# Shaping a nanobody against a zinc finger CGNR domain-containing protein

The target was a zinc finger CGNR domain-containing protein from Actinomycetes: MRFEPELVGGHVVLDLLNTVAWRLDPDRWVDRIAEPGARDDWLRAVGLTPAPSDLTVLRETAYRVLQPVAVGAKPEGVDELRELMVAAVGKARIAQLNPLRWQADDPVTELTLATWRLLEDEDLGRLRQCQDDDCGWLFLDRSKNGSRRWCSSADCGNRARAKRHYRRTHP

The starting nanobody, numbered sequentially rather than by an antibody scheme, was: QVQLQESGGGLVQAGGSLRLSCAASGNTDGLYYMGWYRQAPGKEREFVAAIRIEGNTSYADSVKGRFTISRDNAKNTVYLQMNSLKPEDTAVYYCASNGDRYWGQGTQVTVSS

Here is the predicted structure of the unmutated complex.
Amino acid sequence: MRFEPELVGGHVVLDLLNTVAWRLDPDRWVDRIAEPGARDDWLRAVGLTPAPSDLTVLRETAYRVLQPVAVGAKPEGVDELRELMVAAVGKARIAQLNPLRWQADDPVTELTLATWRLLEDEDLGRLRQCQDDDCGWLFLDRSKNGSRRWCSSADCGNRARAKRHYRRTHP
Amino acid sequence: QVQLQESGGGLVQAGGSLRLSCAASGNTDGLYYMGWYRQAPGKEREFVAAIRIEGNTSYADSVKGRFTISRDNAKNTVYLQMNSLKPEDTAVYYCASNGDRYWGQGTQVTVSS
């Protein structure tokens, strides 16, 4: 597999946001799904059928809304997200009524509707930003004690531990 | 820690069918994506199919229309129904969850001509 996603967000929309690596570091910032092959691999991995599509507007609009929520700040982009949601229901069809289930053929519409479900159905009090200084990834903390601090302990958590050790030995 | 256990592999003639199963055990909270990958000798591992907890599915082009992925969330089990099998489907099939975070040990599928 050419693209190997680590899907740690706990929701497909958060995993979409996390397709940009190093969001808080302009020197390392990279869109991991900029290439069509990587985008298609990501879509397949999250249970979506690849199609020609630009996920950027939805991804970045949703990030502007959700990142502030994760850190207790005022969200931006709520009106823009609303417009995307209006367009999505205009393209989607009702596939089921009990429970209500929408269906669409394109990934942008599907992920926009999934953003709606995230906001409706999930406890956003558990929405966290990774505590790494440069990462910027978001996840739902479903740990028993609500104590998860990094998107991945094996990567961002290890960097924090190494940084703390260095500071103790080089005051 | 999550353990993934595949079963259902074997030898089958071209045109035949097999059904693979993968049972997840351990800390199975948060297994939002489950999927199947395969690796033939000397080749890179390739995507076969994935299913999200809400039921959304995706397939590699080479298996569309022949393979069907499904899951039983109550049993933490994912299935791959493989119909119209071809010799090119011969591979070790791996169950995976959450992208490439958790992997099973693999089950051999051999399709004879």

All structures and binding effects here were predicted by computer, and none was measured.

## The CDR loops and the target's surface

The first variant, p.Thr57Ser + p.Ser58Gly + p.Asp100Arg, ranked far lower than the starting design. In CDR2, Thr57 had shared a backbone hydrogen bond with target Gly47, while Ser58 had bonded to the backbone of target Arg44 and rested against Arg44, Gly47 and Leu48. In CDR3, Asp100 had sat against target Glu4. The variant could not be placed reliably, and no single mutation could be blamed.

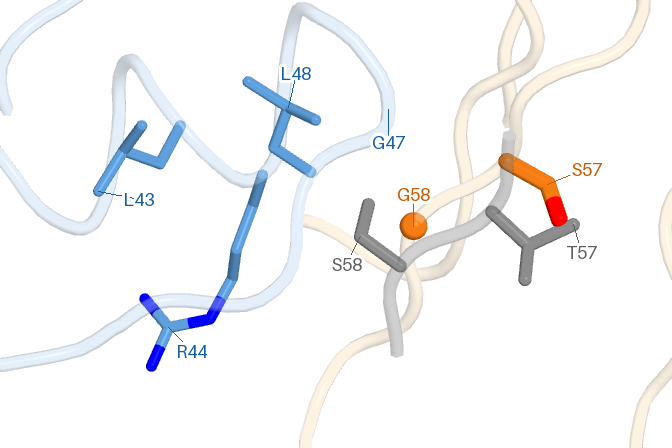
Mutations p.Thr57Ser + p.Ser58Gly, with old side chains gray, new ones orange, and target Leu43, Arg44, Gly47 and Leu48 blue. Each close-up shows one of several predicted models, with close polar atoms joined by dashes; a bond that most other predictions lack is treated as absent in the text.

On its own, p.Asp100Arg made the modelled interaction much weaker than at the start. Asp100 and target Glu4 were both negative, so reversing the charge looked attractive, yet no dependable pose emerged. Arginine may have been too long for the site.

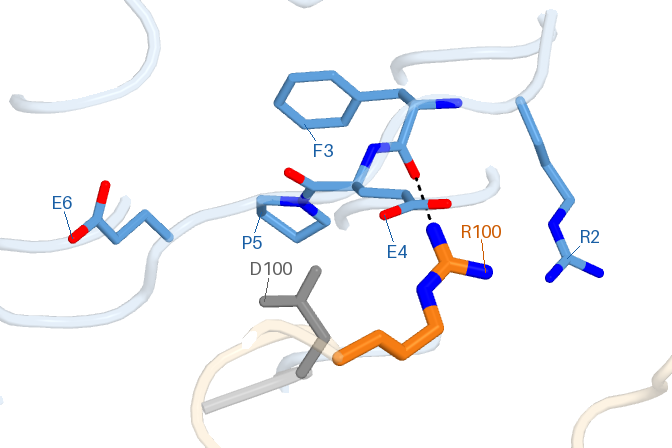
Mutation p.Asp100Arg beside target residues Arg2 to Glu6.

The combination p.Tyr32Phe + p.Tyr59Phe + p.Gly99Leu was far inferior to the start by the score. Tyr32 in CDR1 had lain against target Gly10 and Arg142, hydrogen bonding to the latter. Binder Tyr59 had only grazed target Arg44, as binder Gly99 had target Pro5 and Leu7. Losing the hydroxyls or crowding CDR3 could have mattered, but the pose was too uncertain to tell.

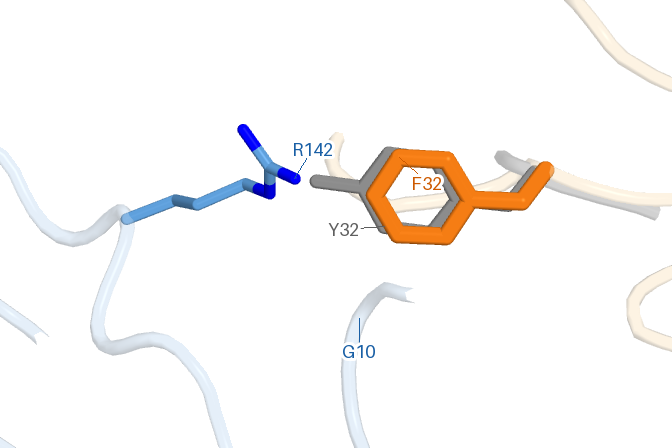
Mutation p.Tyr32Phe with target Gly10 and Arg142.

With p.Tyr33Leu + p.Ala50Leu + p.Gly55Tyr, the design fell far below the start in rank. Tyr33 in CDR1 had packed against target Leu7, Asp15 and Val46, hydrogen bonding to Asp15 and the Val12 backbone. A leucine side chain cannot form such bonds. In CDR2, Ala50 had touched target Ala45, while Gly55 had no lasting partner. Both gained bulk, and without a trustworthy pose the effects could not be separated.

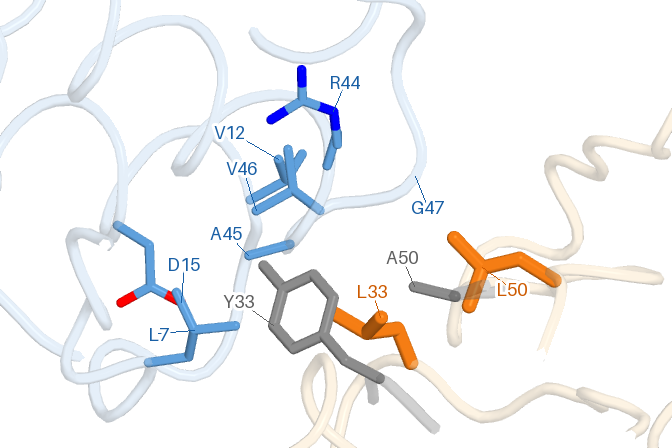
Mutations p.Tyr33Leu + p.Ala50Leu among target Leu7, Val12, Asp15, Ala45 and Val46.

The single mutation p.Asn98Lys greatly weakened the modelled interaction relative to the start. Asn98 in CDR3 had only brushed target Pro5 and Leu7, and the lysine variant had no clear placement. Those light contacts did not explain so large a loss.

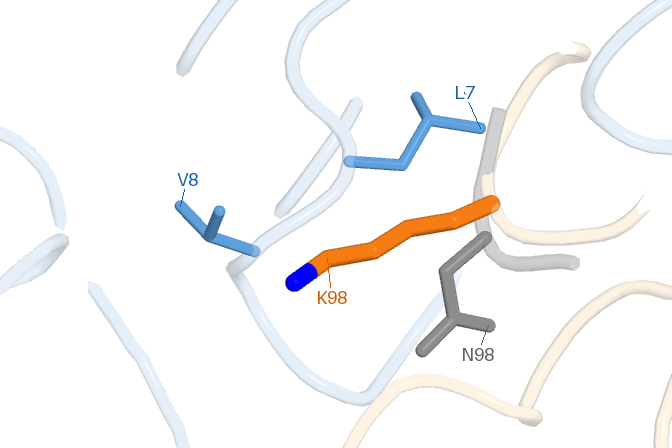
Mutation p.Asn98Lys near target Leu7 and Val8.

Next, p.Ser58Asn + p.Asn98His + p.Asp100Arg ranked far lower than the start, which remained the best design so far. Larger side chains replaced Ser58 beside target Arg44, Asn98 near target Leu7, and Asp100 against target Glu4. No reliable complex was predicted. Arg100 had already been damaging alone, so this said little about the other two mutations.

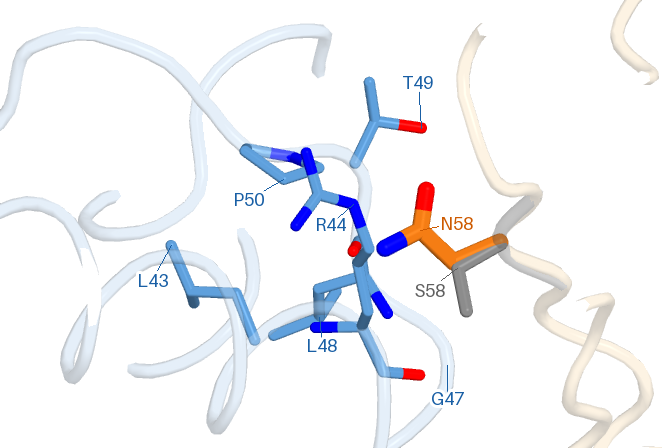
Mutation p.Ser58Asn, laid onto the earlier design's pose, near target Arg44, Gly47 and Leu48.

## CDR1 and CDR2 near target Arg142 and Gly47

The variant p.Leu31Thr + p.Ile53Val + p.Ser58Gly ranked higher than the start. Binder positions 31 and 53 had no steady target contact before or after. Gly58 gave up serine's hydrogen bond and only skimmed target Arg44, Gly47 and Leu48. Elsewhere in the binder, Asp29 gained packing against target Arg142, Tyr32 bonded to the target's Val12 backbone, and framework Phe47 met target Ala45.

The smaller residues may have let the nanobody settle differently, although none could be credited individually. All three mutations were carried forward.

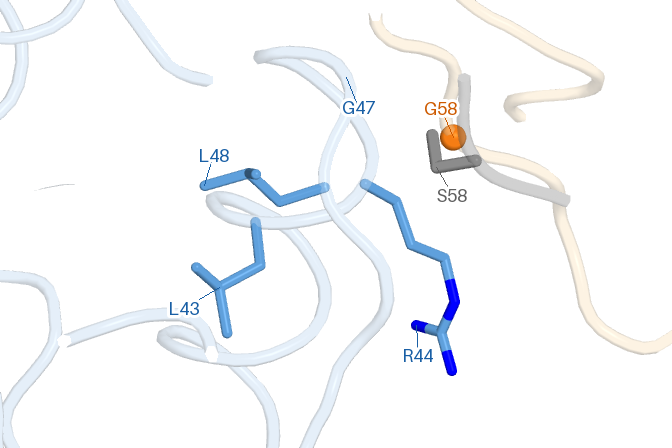
Mutation p.Ser58Gly beside target Leu43, Arg44, Gly47 and Leu48.

Adding p.Asp29Trp + p.Tyr33Ile + p.Arg52Ile left the modelled interaction much weaker than in the new best design so far. Binder Asp29 had leaned on target Arg142, and Tyr33 had bonded to target Asp15. Arg52 in CDR2 had packed against target Val12 and Val46 and bonded to the Val46 backbone. The variant lacked a convincing pose, perhaps because hydrophobic replacements could not reproduce the polar contacts.

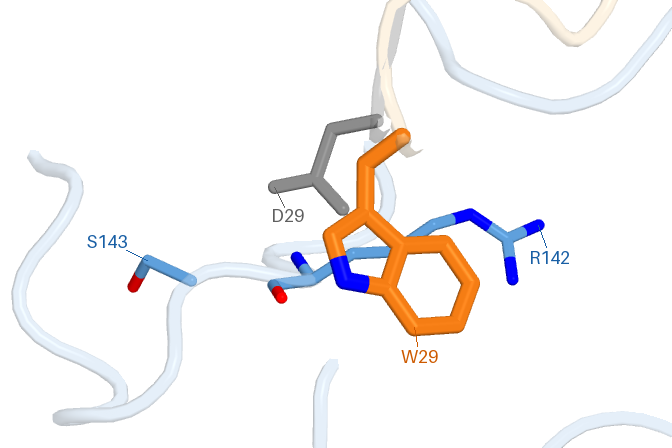
Mutation p.Asp29Trp, superimposed on the earlier design's pose, with target Arg142 and Ser143.

By the score, p.Thr57Ser alone was far inferior to the best design so far. The backbone bond from binder Thr57 to target Gly47 gave way to faint contact with Gly47 and Thr49. Binder Tyr33 also lost its packing against target Asp15, Ala50 its packing against target Ala45, and Arg101 its hydrogen bond to target Ser152. Threonine's branched side chain restricts the backbone, so removing its methyl group may have loosened CDR2.

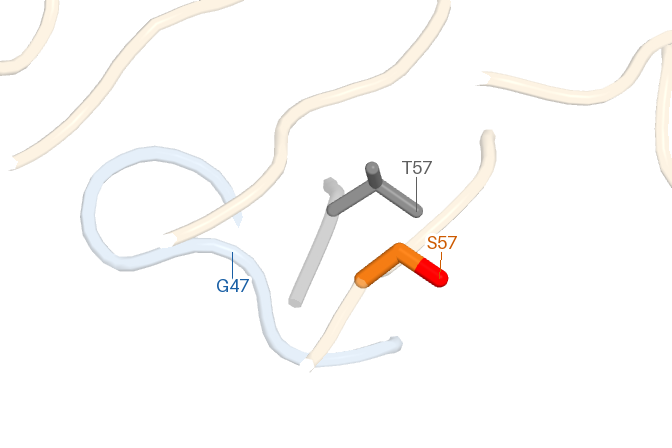
Mutation p.Thr57Ser next to target Gly47.

## CDR3 along the target's N-terminal loop, and CDR2 near target Val46

The mutation p.Asp100Asn strengthened the modelled interaction over the best design so far. Aspartate had held a negative charge close to target Glu4. Neutral asparagine hydrogen bonded to the Glu4 backbone, packed against target Glu4 and Glu6, and shared a backbone bond with target Pro5.

Removing the repulsion while keeping the side chain's size probably allowed this fit. The gain came even though binder Arg101 lost its hydrogen bond to target Ser152 and its salt bridge to Asp155, and approached the target's positive Arg148. Asn100 was kept in the best design so far.

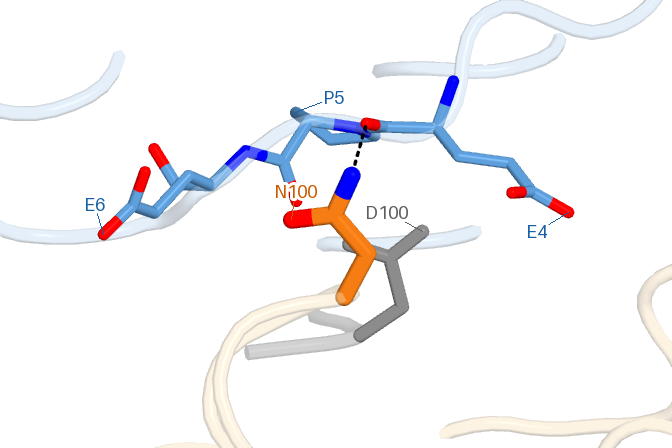
Mutation p.Asp100Asn with target Glu4, Pro5 and Glu6.

Tried on this updated design, p.Thr57Ser ranked far lower than its parent. Here binder Thr57 had only grazed target Gly47 and Leu48, and serine gained the backbone bond to Gly47. Binder Asn100 also gained a hydrogen bond to target Glu4. However, framework Arg45 lost its salt bridge with Glu4, and binder Arg101 left target Val8 and Arg148.

Serine had thus fared badly whether the Gly47 bond was lost or gained. An effect on the shape of CDR2 was a likelier explanation than that bond.

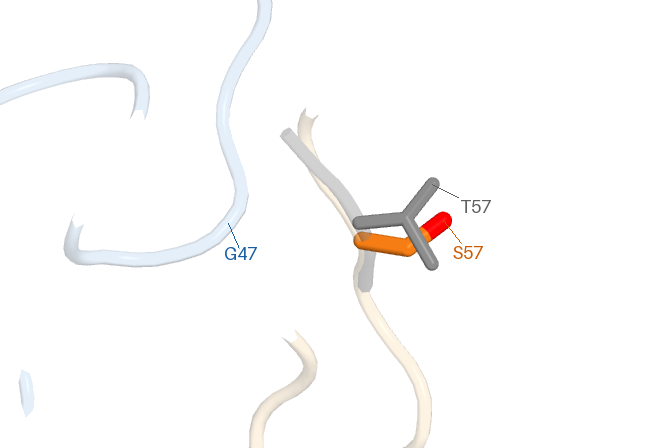
Mutation p.Thr57Ser and target Gly47.

The variant p.Arg52Leu + p.Asn98Asp + p.Asn100Gln proved greatly inferior by the score to the best design so far. Binder Arg52 had by now added a salt bridge with target Glu110, which leucine could not make. Binder Asn98 had packed against target Leu7 and shared a backbone bond with it, while Asn100 had fitted along target Glu4 to Glu6. Aspartate added negative charge near that acidic stretch, and glutamine added length. Any of these could have contributed, and the pose was unresolved.

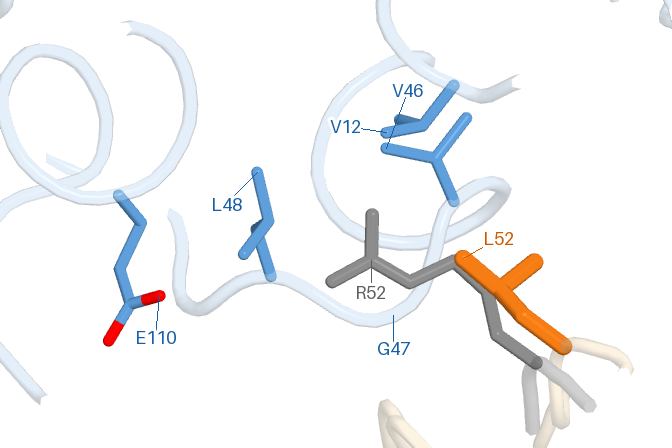
Mutation p.Arg52Leu among target Val12, Val46 and Glu110.

A much weaker modelled interaction followed when p.Ala50Phe + p.Thr57Val + p.Asn100Phe was added to the best design so far. Binder Ala50 had rested against target Ala45, possibly leaving no room for a ring. Valine kept the branching of Thr57, near target Gly47, but dropped its hydroxyl. Phe100 lacked an amide to offer the target's Glu4 backbone. With no credible pose, these explanations remained guesses.

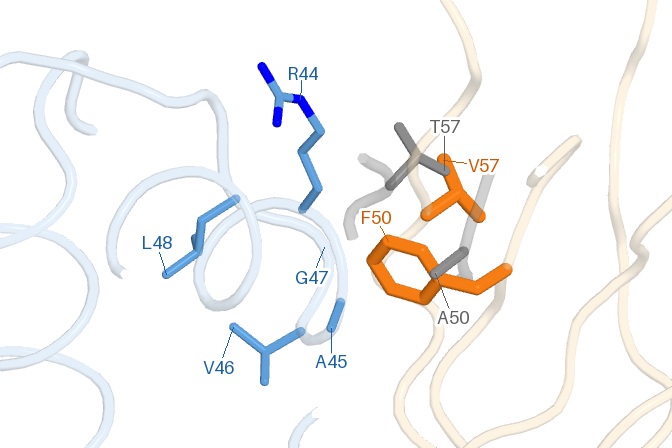
Mutations p.Ala50Phe + p.Thr57Val along target residues Arg44 to Leu48.

In CDR3, p.Gly99Tyr ranked far below the best design so far. Glycine had scarcely reached target Pro5 and Leu7, whereas tyrosine packed against Leu7, Val8 and Gly10. Binder Arg101, meanwhile, lost its contact with target Val8. The contacts alone did not account for the drop; the loop may have depended on glycine's small size or backbone freedom.

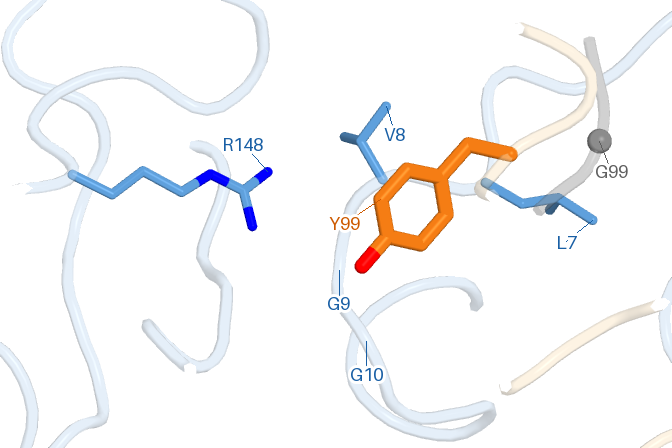
Mutation p.Gly99Tyr, with the old binder laid onto the new pose, near target Leu7, Val8, Gly10 and Arg148.

The combination p.Arg52Leu + p.Val53Lys + p.Asn100Gln was far inferior to the best design so far by the score. It removed the binder arginine that had engaged target Val12, Val46 and Glu110, put a charge at a CDR2 position with no steady contact, and lengthened the amide side chain beside target Glu4. Its placement was uncertain. Leu52 and Gln100 only ever appeared together, so their separate effects stayed unknown.

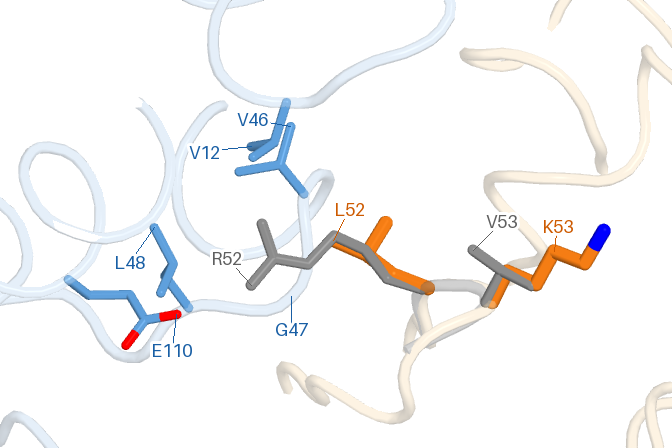
Mutations p.Arg52Leu + p.Val53Lys, laid onto the earlier design's pose, with target Val12, Val46 and Glu110.

## The whole interface

The best design overall carried p.Leu31Thr + p.Ile53Val + p.Ser58Gly + p.Asp100Asn. It ranked far higher than the start, and its interface was predicted with confidence.

Its sequence was: QVQLQESGGGLVQAGGSLRLSCAASGNTDGTYYMGWYRQAPGKEREFVAAIRVEGNTGYADSVKGRFTISRDNAKNTVYLQMNSLKPEDTAVYYCASNGNRYWGQGTQVTVSS

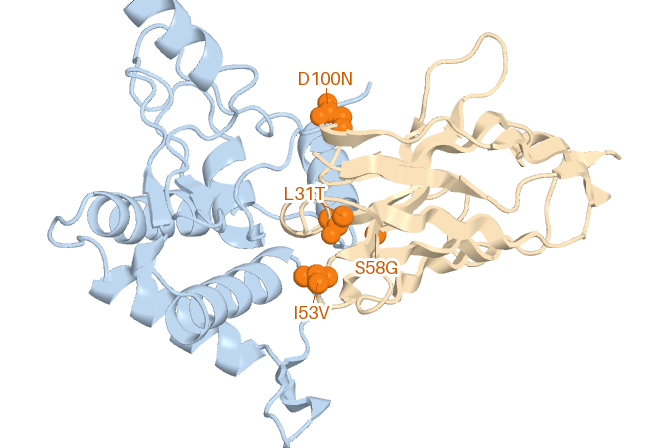
The final complex, with the target pale blue, the binder pale orange and the side chains that differ from the start as orange spheres.

Along the target's Glu4 to Val8 stretch, the predictions favored a short, neutral amide at binder position 100, the only improvement traced to a single mutation. They also favored retaining Asn98 and Gly99, while binder Arg45 and Arg101 formed salt bridges with target Glu4 and Glu6, respectively.

In CDR1, the favored design kept tyrosines that both packed and hydrogen bonded, Tyr32 bonding to the target's Val12 backbone and Tyr33 to target Asp15. Aromatic Phe47 and small Ala50 of the binder covered target Ala45. Binder Arg52 and Asn56 engaged target Glu110, and binder Asp61 paired with target Arg44. Support for these positions came from modelled contacts and, for some, combined mutations.

The predictions also favored keeping binder Thr57 and adopting Thr31, Val53 and Gly58 as a set. They argued against serine at 57, lysine at 98, tyrosine at 99 and arginine at 100 and, less directly, against trading the interface's hydrogen-bonding side chains for hydrophobic ones.